# Shaping a nanobody against a Paracholeplasma protein

Our target came from Paracholeplasma: a putative bipartite prolipoprotein diacylglyceryl transferase and phosphatase, possibly just one domain of it. The site spanned helices, loops and a short strand, mixing hydrophobic and charged side chains.

The target: MIDTVLFDLDGTLVDTNELIIDTVDHVFKTHLKQHQLEREDYIKFIGPTLRESFLNYAKSEAEIDYLIKAYKEKNLELHDHYVKAFEGASLLLSELKKEGYQLAIVSSKMNHMVRRGLAVTNLISFFDVIIGSDDVIKHKPDKEPILKALSFFKEVKKAIYVGDHPNDIMAAKNANIMSCGMNYSLHKEALLKANADFYIDSLIQLKEVLQHV

The starting binder, a nanobody numbered sequentially along its chain: EVQLVESGGGLVQPGGSLRLSCAASGFTFIFKIMSWVRQAPGKGLEWIGRIDGAGGKKYNPSLESLVTISRDNSKNTLYLQMNSLRAEDTATYYCARELPTLLGGGYSYYMDVWGQGTTVTVSS

The two are predicted to dock like this:
């Protein structure tokens, strides 16, 4: 019986896809003008850490740091206007909380920005534990972020990680917990190849998965 | 029932080495942060270090050069390797399970389950 549910934030609970895409577009058009990228290239920035994503476009660690800073400044400027919850998020989380599930966020985004996104969408009060990129040394698909979140709960019988990126599925596998992929992912082809335990079309469908496992 | 049982204590000469074990049961070991704490006779508790399920470690800086914490998640066992032992390392050594909590903008740790301890005596 699953008693603990962990969620990715971006692309899973909160629709930040266009925020991320427009922020990356700004950074490339301002600071990396030699690259002519398309939407498909920008979508690859959804899921991994910013450092991982800029690695192929920067010539030095100092340039990566500069690009991350530029991204963060623009992202913050656009953030609250762009960010909204996926349909059914509040209803699902409310029902899971009432039923006594332990709830956590595990995200590749910095903790304070995770909290800001949850606050803007009125979801923050549902989560007992929030793990961002600055809370760990190793990032998804490594198991560390998931195990870090689980360590906060006194007792965990069985857990599931819900995400939209192949890194989410692989992190769950590496942590020996169940995985659920969201079919509305912009990474759907790669997500399917990662072979999650479940795939669902909407957040509310997760309740049926939890009842049958 | 959650249990932690230490073993491997005993008498060792100065400069010697010893490995302590802690057998854990009644919970999912890999999900929990585990730690070692010691208490010298007539003294207070001294934290030695912790290890998380992914193998990340943190040590008491004053002991870091003397000890190595490891875990075998397949055997539900926590280990403490101690080298170059001194008379002041004579203590009862406890295995503990830690829970992180958020206090004042950072993580702090609470030990919710303790073992009975194993005694190490460093003496000629």
């Amino acid at each position: 019986m699953i008693d603990t549910v962990l969620f990715d934030l971006d692309g899973t609970l909160v629709d930040t896809n266009e925020l991320i895409i427009d922020t990356v577009d700004h950074v490339f058009k301002t600071h990396l003008k030699q690259h002519q990228l398309e939407r498909e290239d920008y979508i690859k920035f959804i899921g991994p850490t910013l450092r991982e994503s800029f690695l192929n476009y920067a010539k030095s660690e100092a340039e990566i740091d500069y690009l991350i800073k530029a991204y963060k400044e623009k992202n913050l400027e656009l953030h609250d206007h762009y960010v909204k919850a996926f349909e059914g998020a509040s209803l699902l989380l409310s029902e899971l909380k009432k039923e006594g599930y332990q709830l956590a966020i595990v995200s590749s985004k910095m903790n304070h920005m995770v909290r800001r996104g949850l606050a803007v969408t009125n979801l923050i009060s549902f989560f007992d534990v929030i793990i961002g990129s600055d809370d760990v040394i190793k990032h998804k698909p490594d198991k560390e972020p998931i195990l870090k979140a689980l360590s906060f709960f006194k007792e965990v019988k069985k857990a599931i990680y819900v995400g939209d990126h192949p890194n989410d599925i692989m992190a769950a596998k590496n942590a020996n917990i169940m995985s659920c992929g969201m079919n509305y992912s912009l990474h759907k082809e790669a997500l399917l190849k990662a072979n999650a335990d479940f795939y669902i079309d909407s957040l509310i469908q997760l309740k049926e998965v939890l009842q049958h496992v | 029932e959650v249990q932690l049982v230490e073993s491997g204590g005993g008498l060792v000469q100065p400069g010697g080495s010893l490995r302590l074990s802690c057998a854990a049961s009644g919970f999912t070991f890999i999900f929990k942060i585990m730690s070692w704490v010691r208490q010298a006779p007539g003294k207070g508790l001294e934290w030695i270090g912790r290890i998380d399920g992914a193998g990340g470690k943190k040590y008491n800086p004053s002991l870091e050069s003397l000890v190595t914490i490891s875990r075998d998640n397949s055997k539900n066992t926590l280990y403490l390797q101690m080298n170059s032992l001194r008379a002041e390392d004579t203590a009862t050594y406890y295995c503990a399970r830690e829970l992180p909590t958020l206090l004042g903008g950072g993580y702090s740790y609470y030990m919710d389950v303790w073992g009975q301890g194993t005694t190490v005596t460093v003496s000629s």

Every structure and outcome here came from computation, with nothing measured at the bench. In each trial, a script mutated the best design so far, which I'll call the incumbent. Mutations always belonged to the binder.

## Trial 1: I30V, P100L, Y107N

Let's begin with I30 in CDR1, which rested against target L147. In CDR3, P100 touched target S151 and F152, while Y107 hydrogen-bonded to target D135 and leaned on F152.

Together, the mutations were expected to weaken the complex greatly. The variant could not be placed reliably, and I can't apportion blame among them.

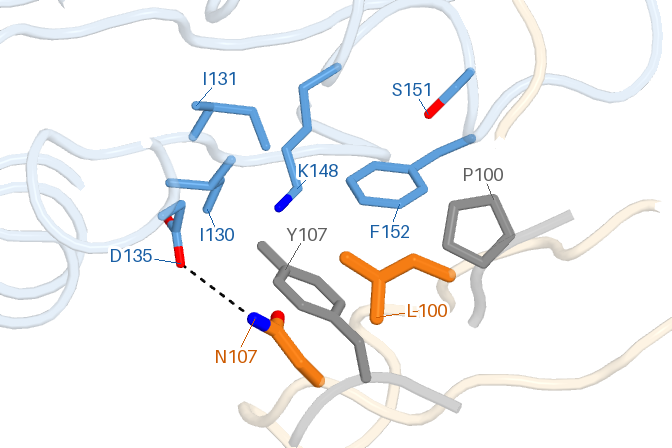
Y107N and P100L near target D135, S151 and F152, with old side chains gray, new ones orange and target residues blue. Throughout, dashed lines are the polar contacts of just the one model drawn; the text counts only contacts that most of the models share.

## Trial 2: Y107G

Here only the tyrosine beside target D135 and F152 changed. As a result of Y107G, predicted affinity fell sharply.

No dependable binding arrangement emerged. Glycine offered neither ring nor hydroxyl and probably loosened the loop, suggesting that tyrosine was an anchor.

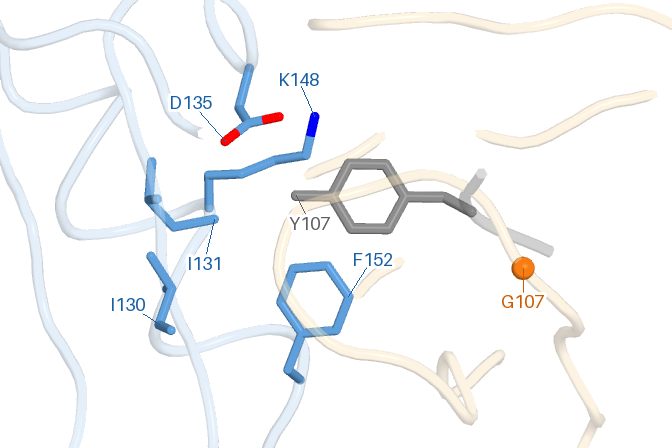
Y107G near target D135, K148 and F152.

## Trial 3: I30M

Back in CDR1, I30 touched target L147. Placed in the incumbent, I30M shifted predicted binding very favorably, and it was carried forward.

Methionine kept L147 and reached target K143 and A175, while binder Y107 gained target K148. The longer, unbranched chain probably followed the surface better.

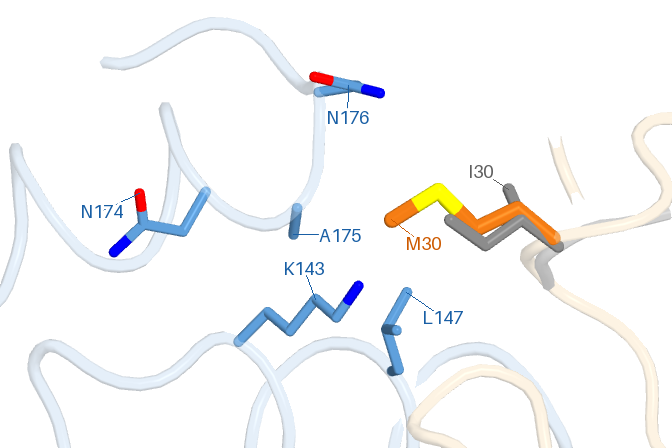
I30M among target K143, L147 and A175.

## Trial 4: P100L, L102R

In CDR3, P100 met target S151 and F152, and L102 also met F152. With both mutations in place, the binder was predicted to fall far short of the incumbent.

Yet L100 added target K148 and a backbone hydrogen bond with S151. R102 bonded to target I130's backbone and formed a salt bridge with D135, though near positively charged R115. These mostly attractive contacts did not explain the loss.

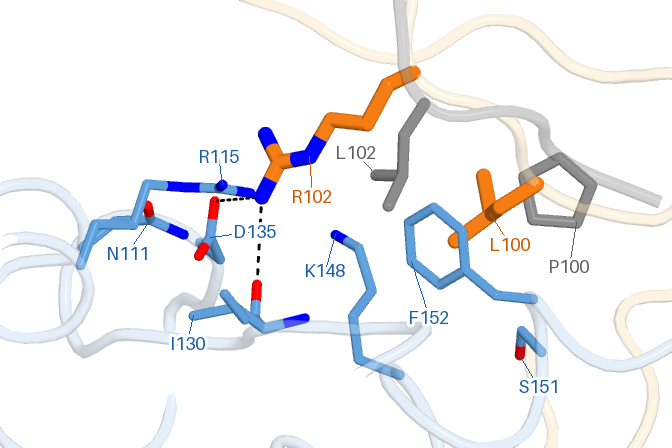
P100L and L102R near target R115, I130, D135 and S151.

## Trial 5: I33T, L102V, Y107R

I33 in CDR1 touched target S151, L102 touched F152, and Y107 engaged D135, K148 and F152. With these mutations, the modelled binder plausibly bound far worse.

Its placement was uncertain. Losing the tyrosine could have sufficed, although the other mutations may have contributed.

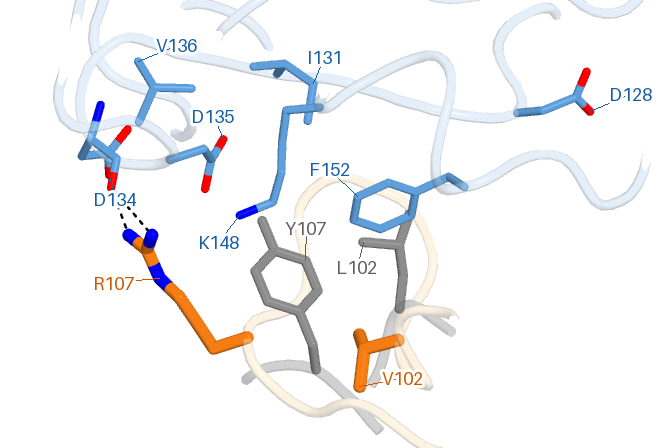
Y107R and L102V near target D135, K148 and F152.

## Trial 6: T28V, P100L, L102R

T28 in CDR1 grazed target V156 and K157; P100 and L102 still shared target F152. This combination was expected to strengthen the complex, and it became the incumbent.

L100 and R102 repeated their trial 4 contacts, and binder L99 gained target F153. Notice that only T28V separated the two variants, so it made the difference in this background. But valine merely grazed the same residues, leaving the reason unclear.

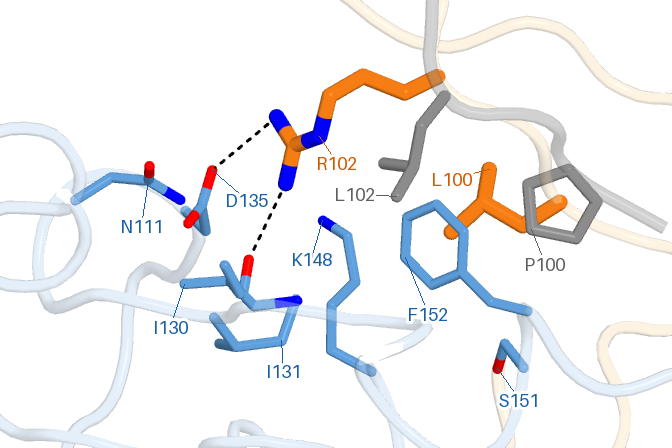
L102R and P100L near target I130, D135, S151 and F152.

## Trial 7: L100R, Y107P

Both L100 and Y107 lay against target K148 and F152, hydrogen-bonding to S151 and D135 respectively. With these mutations, computed affinity dropped steeply.

R100 retained only F152, P107 had no lasting contact, and binder R102 lost its bonds to target I130 and D135. Proline may have reshaped CDR3, and arginine may have suited the neighborhood of K148 poorly.

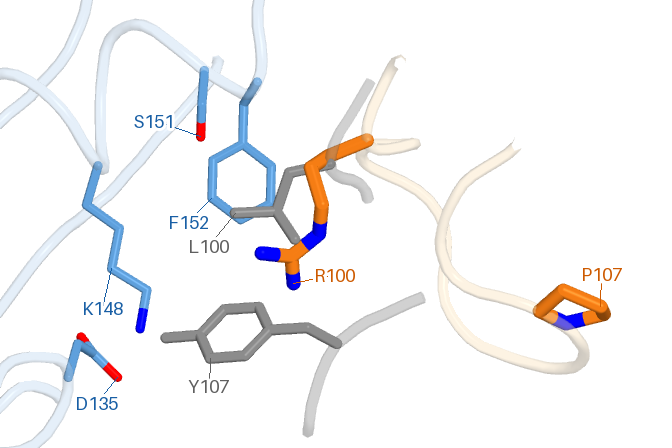
L100R and Y107P near target D135, K148, S151 and F152.

## Trial 8: G53Y, R102K

G53 in CDR2 skimmed target K143 and L147, while R102 bonded to target I130 and D135. Introduced into the incumbent, the pair shifted predicted binding very unfavorably.

Y53 reached target L147, K148 and S151, but binder M30 lost K143, L147 and A175, perhaps crowded out by the ring. K102 only brushed target F152. Either mutation could have been costly.

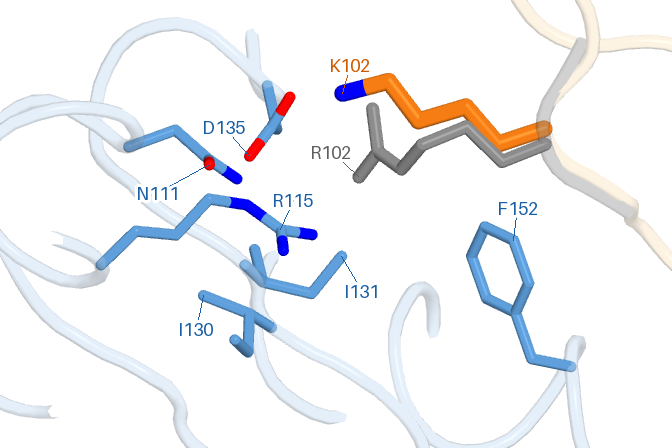
R102K near target R115, I130, D135 and F152.

## Trial 9: K32W, I33H

In CDR1, K32 hydrogen-bonded to the backbone of target F153 and K154, and I33 touched S151. So mutated, the binder was predicted to underperform the incumbent badly.

There was no trustworthy placement to inspect. Bulky rings may have fitted poorly where lysine's slender chain had reached the backbone.

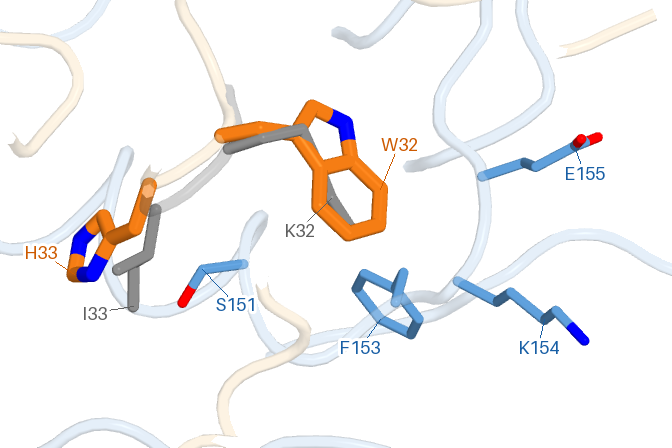
K32W and I33H near target S151, F153 and K154.

## Trial 10: G53V, A54D, L100H

In CDR2, G53 skimmed target K143 and L147, and A54 touched K143 and E144. L100 engaged target K148, S151 and F152. By prediction, this variant plausibly bound much worse.

V53 met L147, and binder D52 paired with K148. However, D54 sat near like-charged E144, H100 kept just a glancing contact with F152, and binder M30 lost target K143 and A175. Repulsion and lost packing probably outweighed the gains.

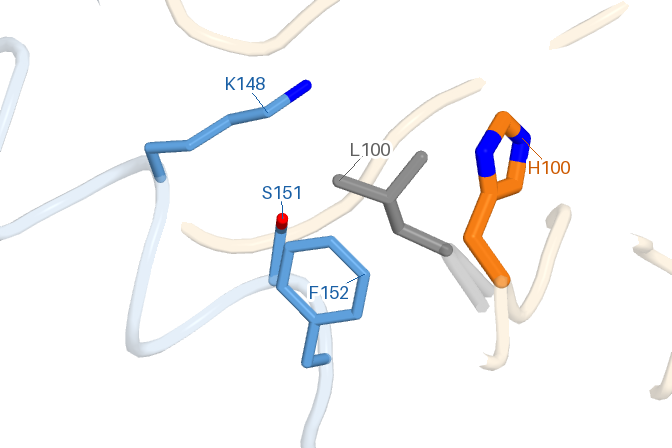
L100H near target K148, S151 and F152.

## Trial 11: L99G

L99 in CDR3 lay across target F152, F153 and K154. L99G was expected to weaken the complex.

Glycine managed only a faint touch on target S151. Leucine's nonpolar bulk had presumably helped by covering this patch.

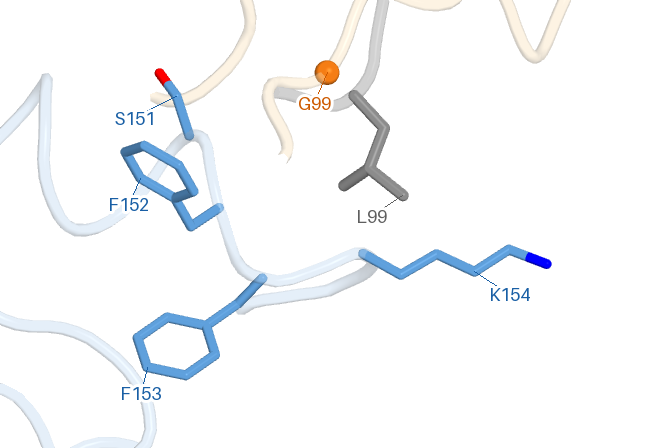
L99G near target S151, F152, F153 and K154.

## Trial 12: K32E, I33P, Y107R

Recall that K32 bonded to the target backbone, I33 touched target S151, and Y107 engaged target D135, K148 and F152. As a result of these mutations, predicted affinity plunged.

No convincing complex emerged. Charge reversal, proline's backbone constraint and the missing tyrosine were all suspects.

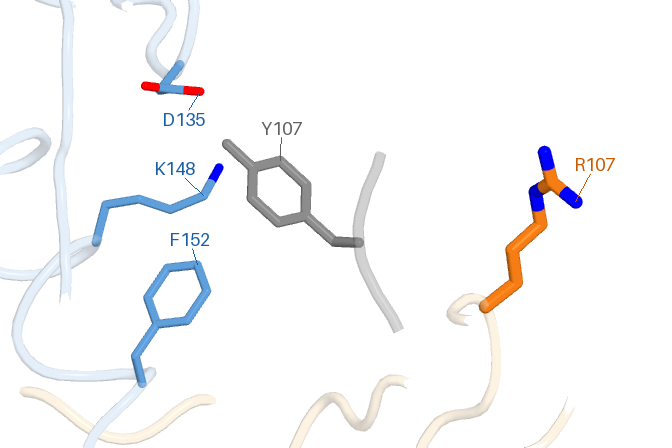
Y107R near target D135, K148 and F152, with the variant laid onto the earlier design's pose.

## Trial 13: R97I

R97, at the base of CDR3, formed a salt bridge with target E155. Placed in the incumbent, R97I shifted computed binding unfavorably.

Isoleucine found no lasting partner, and binder L99 lost target F153. A new salt bridge between binder D112 and target K154 apparently did not compensate.

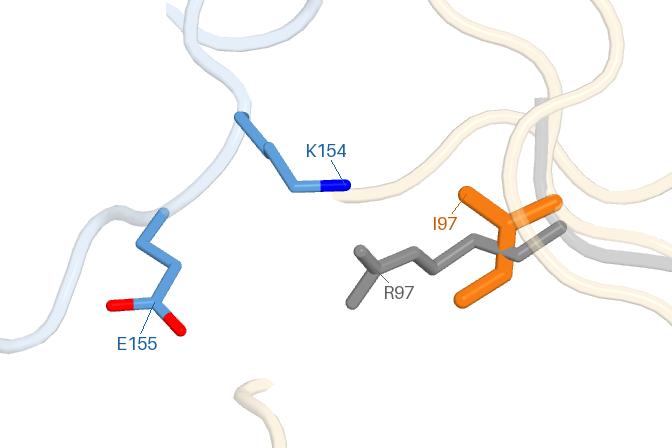
R97I near target K154 and E155.

## Trial 14: V28I, K32Q

V28 grazed target V156 and K157, while K32 bonded to the backbone of target F153 and K154. With both mutations, the binder was predicted to trail the incumbent by a wide margin.

Its position was unresolved. Glutamine, shorter and neutral, may have replaced lysine poorly, but remember that a small change at position 28 had mattered before.

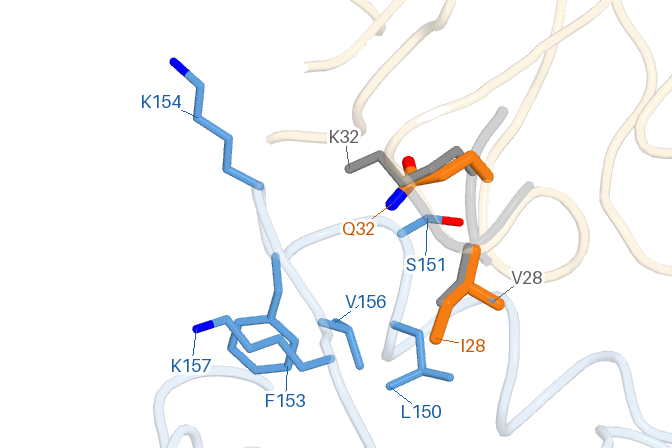
K32Q and V28I near target F153, K154, V156 and K157.

## Trial 15: D52E, R102Y

D52 in CDR2 had no consistent partner. R102 bonded to target I130 and D135, close to R115. With these mutations, the modelled binder plausibly bound better, and both were kept.

E52 formed a salt bridge with target K148, despite nearby E144. Y102 preserved the I130 backbone bond and settled against target V129 and F152, while binder L100 and Y107 released K148. Glutamate's reach, tyrosine's packing or relief from R115 repulsion could each have helped.

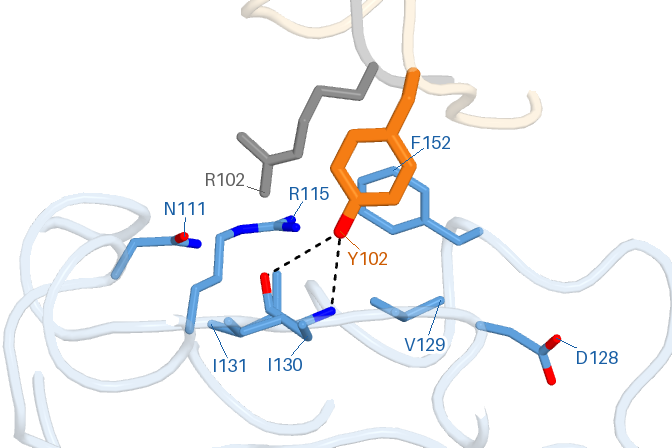
R102Y near target R115, V129, I130 and F152.

## What this target wanted

The best design carried T28V, I30M, D52E, P100L and L102Y. It was predicted to bind far better than the start, with a confidently modelled interface.

Its sequence: EVQLVESGGGLVQPGGSLRLSCAASGFVFMFKIMSWVRQAPGKGLEWIGRIEGAGGKKYNPSLESLVTISRDNSKNTLYLQMNSLRAEDTATYYCARELLTYLGGGYSYYMDVWGQGTTVTVSS

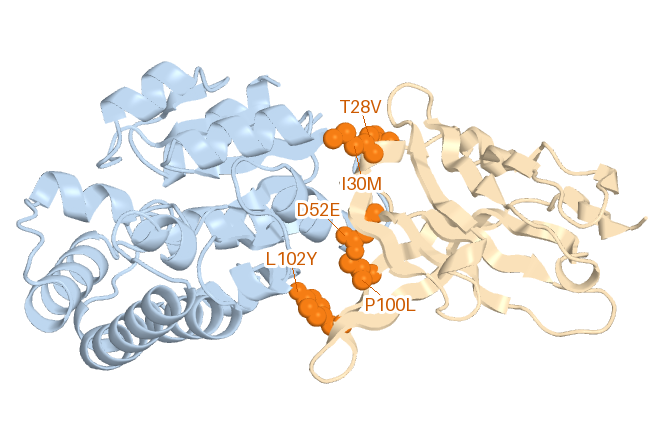
The final complex, with the target pale blue, the binder pale orange and side chains differing from the start as orange spheres.

So what did the predictions favor? In CDR1, they favored flexible methionine at 30, over target L147, and valine at 28, at least alongside L100 and R102. Binder F31 covered a hydrophobic patch but was never varied. K32 bonded to the target backbone and I33 touched S151, though neither was tested alone.

In CDR3, they favored nonpolar and aromatic side chains around target F152. Single mutations supported L99 and especially Y107, with its hydrogen bond to target D135; L100 and Y102 succeeded only in combinations. Complementary charges completed the interface: binder R97 with target E155 and, less certainly, binder E52 with target K148.

The predictions disfavored glycine at 99 or 107 and trading R97's charge for isoleucine. More tentatively, from combined mutations, they argued against replacing K32, adding bulk at 53, or placing an acid at 54 beside target E144.